Mutations in a minibinder against an SRPBCC domain-containing protein

The target is an SRPBCC domain-containing protein from Bacillales.

Target sequence: MNSYVKRLELAASVEHVYEALTTENGIKSWWTTDCDVSTKVGGIHTFRFERLLFNSMEILELVPNEIVHWRCVEGWSEWKETEVLFTLHPTENGKTTVEFQHLGLTPLLSCYKMCSKGWDDTLLHLQQYVENGETNAHVPKTGLKGVLSRTAFKFFSKKYMK

Starting binder sequence: GRTRGDHVLKWLLEKAISELERGEGMTEEDLKDIRSMFVENFKEFIEDLLKNGDPNDPSYQTELEIGRELYELFKNGEFLKAFQLIYSVYFN

Computed backbone of the complex, before any changes:
């Protein structure tokens, strides 16, 4: 399966990186604060953007400090049944190499440019979190911007991202 | 954009603005959906802000003014102007 691929070298221990990818506190620090996180194979993560369902991920495999593997089970049609795979390798001096793949997210999809840029930004937020404790995960907007964002995403997702 | 959601919203707004400028890509059902969804939600936002909002919040007057402007634009079918104003609020 062709995929979006990104390799990162992170100045953090493999244990810290694994914790960031598998715990509620971790995921809420780099992806979105508005999520329900499962800790077990067969469990479901639910990720929301502007209080609306963005995607749900079934946990396919967890190998401590080595593999975090999810399958998209709800969300945009081009994401459904695609898979997210993090492969972790400890390196010298306490760093970690992460190979990230979004299996099935290919240049032929209409969402590819937008989603690949989104992953570039989100993986930068993961790096910022594990290396220096910065929390740049998405936070739902309030007030006028929140109403605008939710209404626009609901309409536009229906029209453009079936 | 600084977040995944802001990048996605920007892309979607630009696409919709382009379609409205060209007069292509928007169906009658799309225009009906725009009017009903945006009018309803801005009416509710304005009512909630007037009832429960904090007038001492620095953004209160600005949000009320922009919310009312967007409500009228959507109600009157001026969708291009409405989406351009939304874009300005988010990205300018």
């Amino acid at each position: 399966m062709n995929s979006y691929v990104k390799r990162l070298e992170l100045a953090a221990s493999v244990e810290h990186v694994y914790e960031a990818l598998t715990t509620e506190n971790g995921i809420k620090s780099w992806w979105t604060t508005d999520c329900d996180v499962s800790t077990k194979v067969g469990g479901i993560h639910t990720f929301r953007f502007e209080r609306l369902l963005f995607n749900s991920m079934e946990i396919l495999e967890l190998v401590p400090n080595e593999i975090v593997h999810w399958r998209c089970v709800e969300g945009w049609s081009e994401w459904k049944e695609t898979e997210v795979l993090f492969t972790l390798h400890p390196t010298e001096n306490g760093k970690t190499t992460v190979e990230f793949q979004h299996l099935g997210l290919t240049p032929l999809l209409s969402c590819y440019k937008m989603c690949s840029k989104g992953w570039d930004d989100t993986l930068l937020h993961l790096q910022q979190y594990v290396e220096n404790g910065e929390t740049n995960a998405h936070v739902p907007k309030t007030g006028l911007k929140g109403v605008l964002s939710r209404t626009a995403f609901k309409f536009f997702s229906k029209k453009y991202m079936k | 954009g600084r977040t995944r959601g802001d990048h996605v919203l920007k892309w979607l707004l630009e696409k919709a603005i382009s379609e409205l400028e060209r007069g292509e890509g928007m169906t009658e059902e799309d225009l009906k959906d725009i009017r009903s969804m945006f009018v309803e939600n801005f009416k509710e936002f304005i009512e909630d802000l007037l009832k429960n909002g904090d007038p001492n919040d620095p953004s209160y007057q600005t949000e009320l003014e922009i919310g009312r402007e967007l409500y009228e634009l959507f109600k009157n079918g001026e969708f291009l102007k409405a989406f351009q104003l939304i874009y300005s609020v988010y990205f300018n």

Every structure and every effect on binding described here comes from computation rather than experiment.

What does G1S, at the binder's N-terminus, do to the starting design? Predicted binding is essentially unchanged. G1 only grazes the target's D121, and the serine finds no lasting contact. The starting design remains the parent, the best design so far, on which each step is built and against which it is compared.

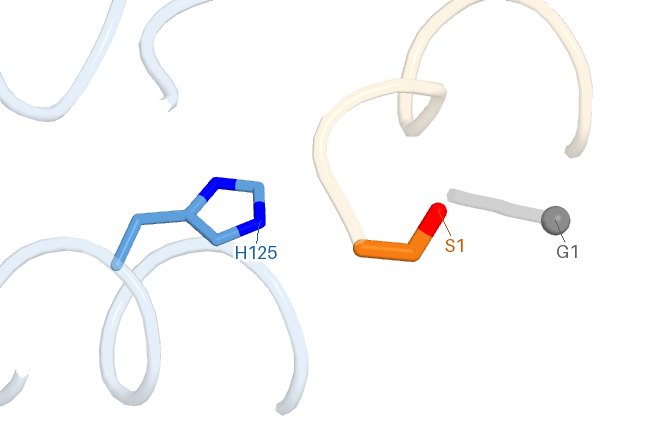
G1S near target H125, with the old binder laid onto the new pose, the old residue in gray, the new one in orange and the target's in blue. The close-ups each come from a single predicted structure, whose polar contacts are dashed; some don't hold up in repeat predictions, and the text doesn't count them.

How does L13A, in the binder's first helix, compare with the parent? It ranks about the same and is not kept. L13 rests against target F156, which the shorter alanine no longer holds. Binder L12 and Y90 also lose some contacts, while binder D6 gains a salt bridge to target K145. The leucine's contact appears dispensable, or else its loss is offset.

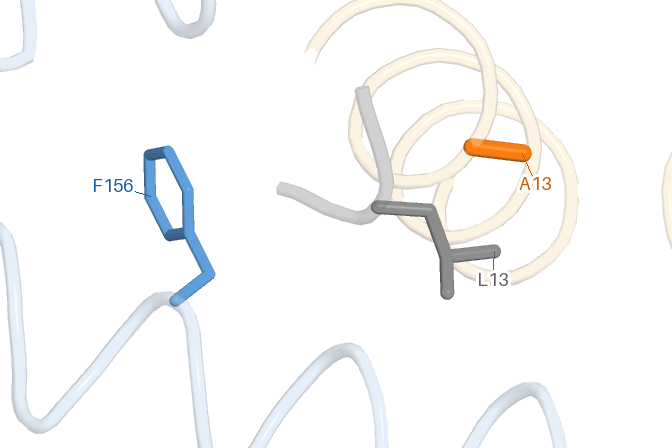
L13A, shown with target F156.

What happens when F42Y in binder helix 2 is paired with F83Y in helix 4? Predicted binding is weaker, and the parent stays. F42 packs against target L144, V147 and L148, whereas Y42 only skims the first two. Y83 loses the contact that F83 makes with target F156, and the binder shifts on the target. Polar hydroxyl groups probably suit these nonpolar surfaces poorly, although either mutation could be responsible.

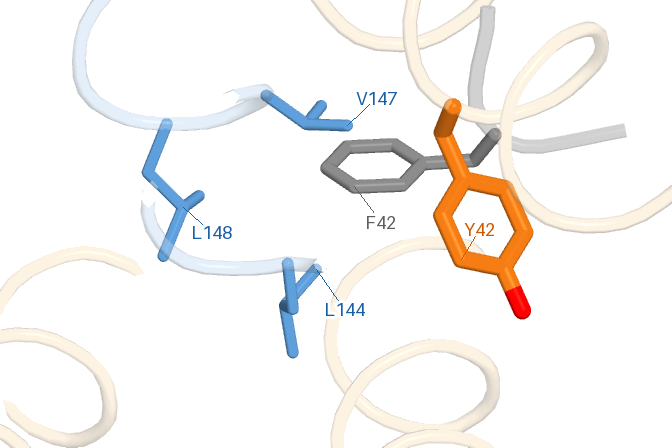
F42Y beside target L144, V147 and L148.

How does the binder fare with N41L in helix 2 and L70Y in helix 3? It ranks lower, so both are dropped. Leucine at 41 trades a hydrogen bond to target T151 for packing against V147 and T151. Tyrosine at 70 gives up the leucine's contact with target L148. The lost hydrogen bond and the bulkier ring are both plausible costs, and this step cannot separate them.

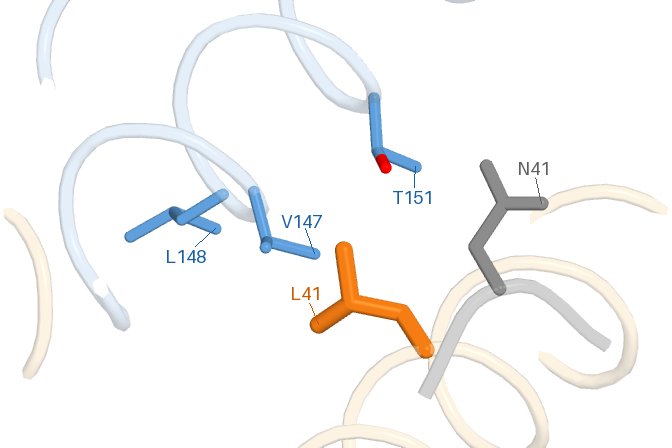
N41L with target V147, L148 and T151.

What is the effect of E63Y, in binder helix 3? The mutation is computed to be unfavorable and is set aside. E63 both lies against target L144 and hydrogen-bonds to its backbone. Tyrosine keeps only the packing, and binder L70 loses touch with target L148. A carboxylate is a good partner for a backbone NH, so the missing bond is a likely cause.

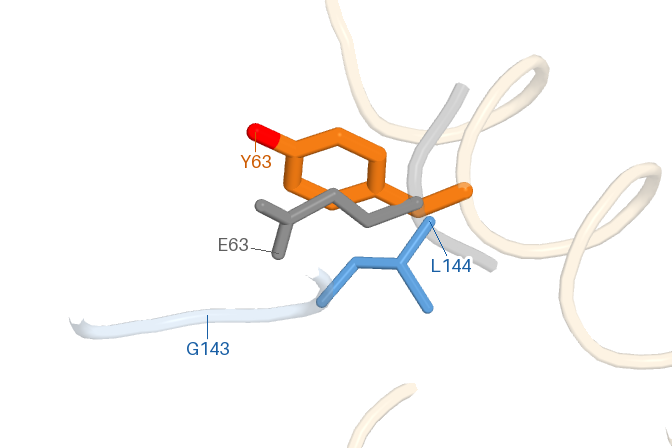
E63Y next to target G143 and L144.

What follows from combining L13K in binder helix 1 with E63L in helix 3? The variant is predicted to bind far more weakly, and the parent is retained. No reliable pose emerges, so new contacts cannot explain the result. Leucine's side chain cannot make the hydrogen bond from E63 to target L144, and lysine puts a charge where L13 meets target F156. Either change, or both, may contribute.

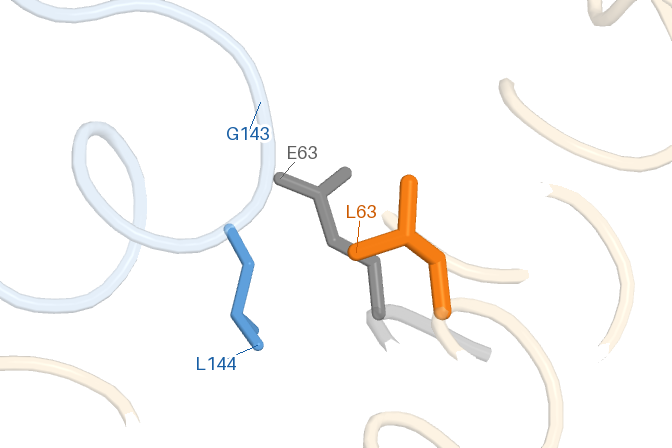
E63L, drawn with target G143 and L144.

Where does Y90E, in binder helix 4, place the design? It ranks about level with the parent and is not carried forward. Y90 lies along target K141, K145, L148 and S149, with hydrogen bonds to the backbone of K145 and S149. Glutamate still touches K145 and L148, hydrogen-bonds to S149 and forms a salt bridge with K141. Near these lysines, a negative charge seems a fair exchange for the ring.

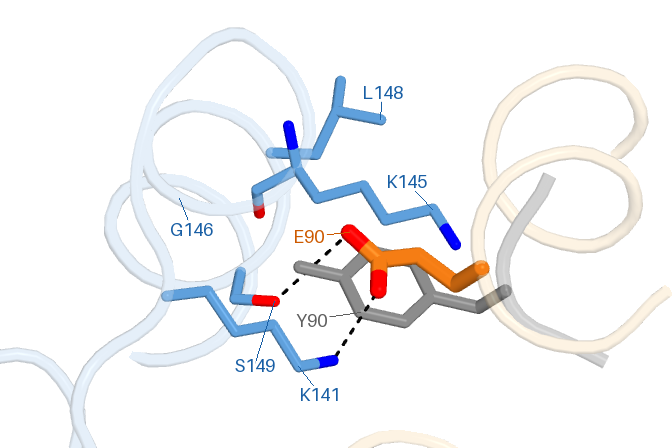
Y90E among target K141, K145, G146, L148 and S149.

What does E63I do in binder helix 3? Predicted binding is weaker, so the glutamate stays. Isoleucine packs against target L144 but offers no hydrogen bond to its backbone, and a new contact between binder R4 and target W31 does not make up the difference. Together with E63Y, this suggests that packing alone is not enough at position 63.

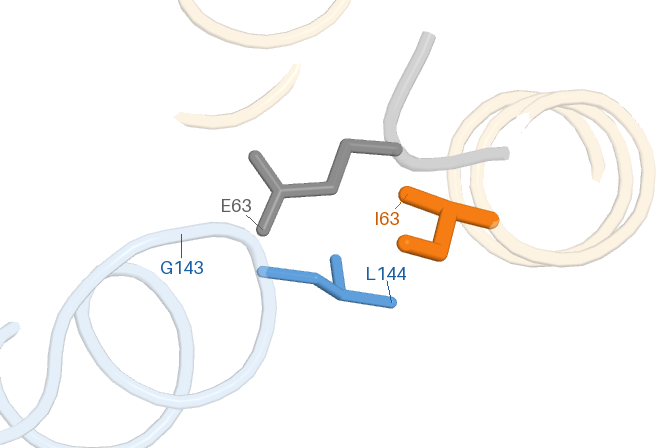
E63I alongside target G143 and L144.

How does R4F, near the start of binder helix 1, affect the design? Predicted binding is far stronger, and this variant becomes the parent. R4 has no stable partner, while phenylalanine settles among target W31, F49, F54, W79, C115, G118 and W119. Nearby, binder T3 gains packing and a hydrogen bond with target H138, and binder V8 reaches target F54. The likely reason for the gain is that this largely aromatic pocket readily buries a nonpolar ring, whereas a charged arginine would be costly to take out of water.

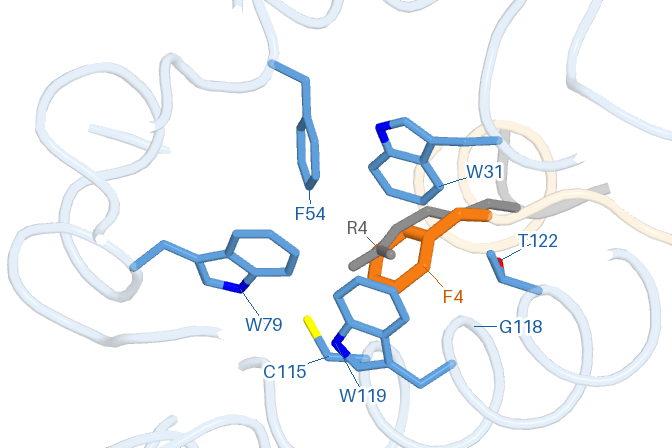
R4F with target W31, F54, W79, C115, G118, W119 and T122.

With F4 in place, what do G1S at the binder's N-terminus and D33L in helix 2 do together? The ranking hardly moves, and neither is kept. G1 only brushes target H125, while S1 touches D121 and H125 and hydrogen-bonds to the histidine. The backbone of binder R2 also bonds to D121. Position 33 rests on target F155 as either aspartate or leucine. The added contacts may be worth little, or the two mutations may cancel.

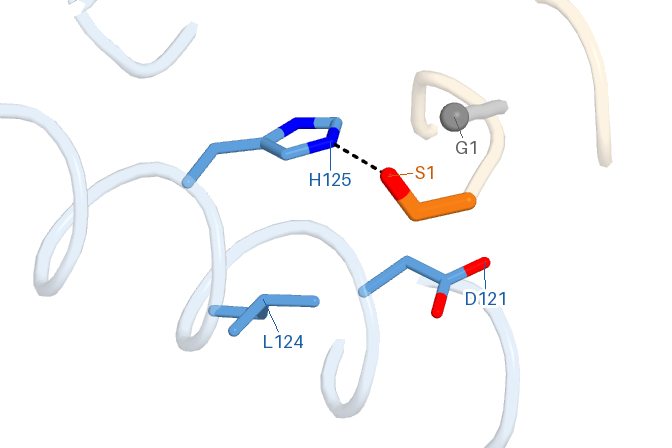
G1S near target D121, L124 and H125.

What about G1L at the binder's N-terminus together with F38V in helix 2? This pair ranks far lower and is discarded. L1 finds no steady partner. F38 covers target T151 and A152, but the smaller valine scarcely reaches T151. Binder K15, E19 and D30 also lose interactions at target K159 and Y160. Removing the large ring may loosen this side of the interface, though a cost from G1L cannot be excluded.

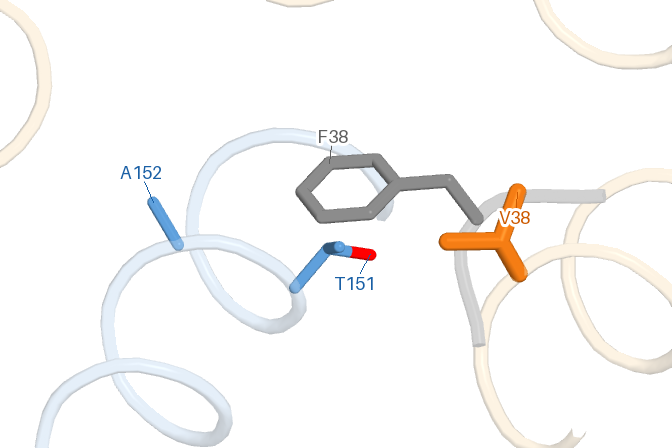
F38V beside target T151 and A152.

How does the design respond to L50K, in binder helix 2? Predicted binding stays about the same, and the parent keeps its leucine. Neither side chain makes a lasting contact with the target, which probably explains why the added charge is tolerated.

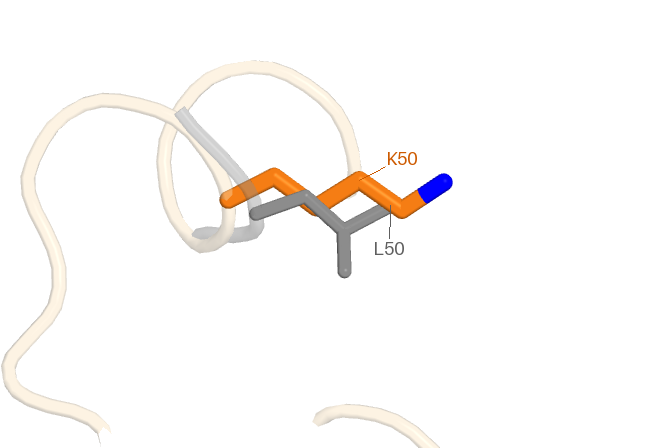
L50K, with no target residue close enough to be drawn.

What comes of I66F, in binder helix 3? It is computed to be roughly neutral and is not adopted. Both residues lean on target L144, and elsewhere binder V89 loses its contact with target K145. The site appears to accept either hydrophobic side chain, with no reward for the larger one.

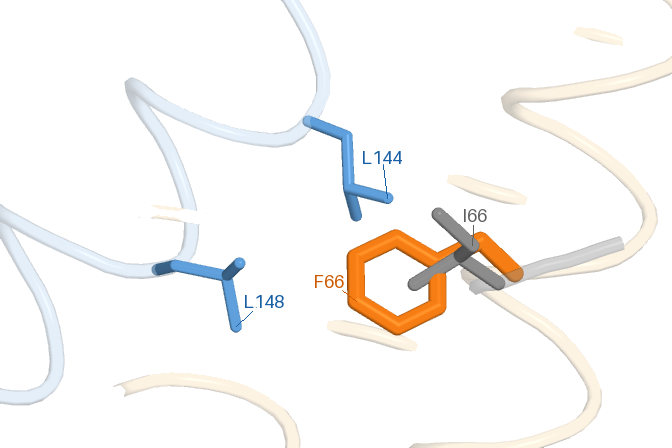
I66F with target L144 and L148.

How do H7Q in binder helix 1 and F38N in helix 2 compare with the parent? The variant is predicted to bind more weakly and is dropped. Glutamine preserves the histidine's packing against target M114, K117 and G118 and its hydrogen bond to D121. N38 hydrogen-bonds to target T151, but the ring's packing on T151 and A152 disappears, as does the bond from binder N41 to T151. The contacts point toward position 38, in line with the F38V pair, although neither step isolates it.

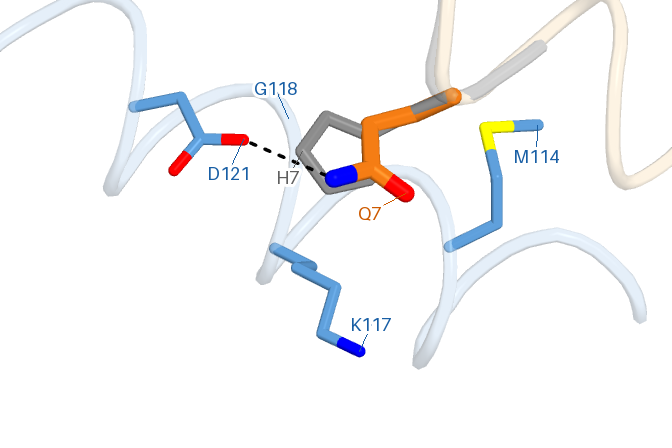
H7Q among target M114, K117, G118 and D121.

What happens when G1S at the binder's N-terminus is joined by L12G in helix 1? The pair is computed to be favorable, and both mutations are kept. S1 again meets target D121 and H125, with hydrogen bonds from S1 to H125 and from the binder's R2 backbone to D121. L12 packs against target F153, F156 and Y160, while glycine only grazes the last two. Meanwhile, binder W11 gains contact with Y160, and the backbone of binder A16 hydrogen-bonds to it. Removing the leucine may let Y160 settle closer to the helix, even though glycine usually makes helices less stable. Since G1S brings no gain in its other steps, L12G is a plausible contributor, but it is never tested alone.

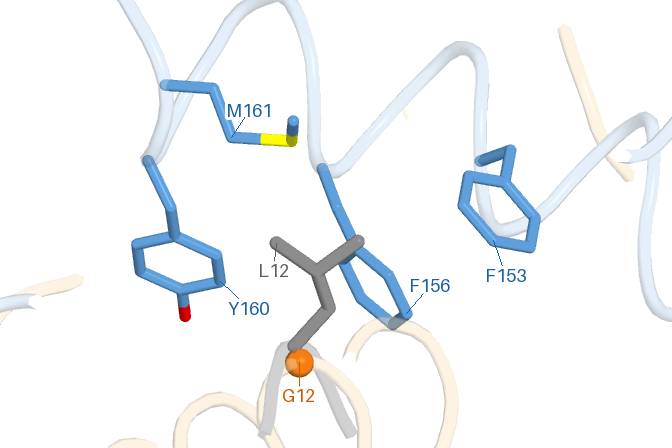
L12G with target F153, F156, Y160 and M161.

The best design overall carries G1S, R4F and L12G, and is predicted to bind far more tightly than the starting design.

Its sequence: SRTFGDHVLKWGLEKAISELERGEGMTEEDLKDIRSMFVENFKEFIEDLLKNGDPNDPSYQTELEIGRELYELFKNGEFLKAFQLIYSVYFN

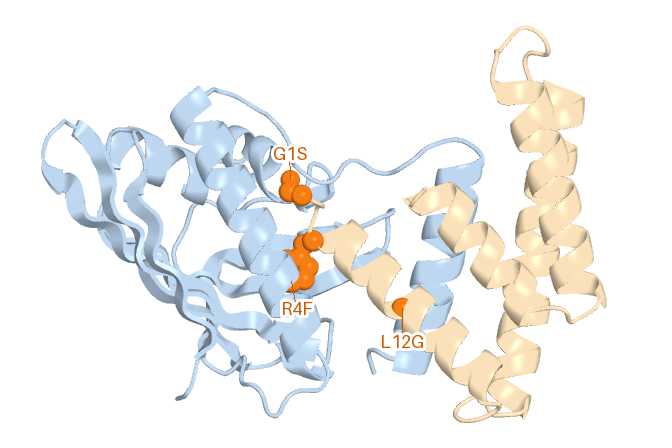
The whole final complex, with the target in pale blue, the binder in pale orange and the side chains that differ from the start as orange spheres.

Above all, the predictions favor an aromatic ring at binder position 4, where phenylalanine fills the target pocket lined by W31, F49, F54, W79 and W119. They also favor glutamate at binder position 63, apparently for its hydrogen bond to the backbone of target L144. Paired mutations suggest keeping binder F38 and F42 as large nonpolar groups against the target helix from V147 to A152, with binder N41 hydrogen-bonding to target T151. Serine at position 1 and glycine at 12 are favored as a combination, near target H125 and Y160 respectively.

The predictions tolerate alanine at binder position 13, lysine at 50, phenylalanine at 66 and glutamate at 90, without rewarding them. They argue against exchanging E63 for a residue that only packs. Less certainly, because the evidence comes from pairs, they disfavor a small or polar residue at 38, lysine at 13, leucine at 41, and tyrosine at 42, 70 or 83.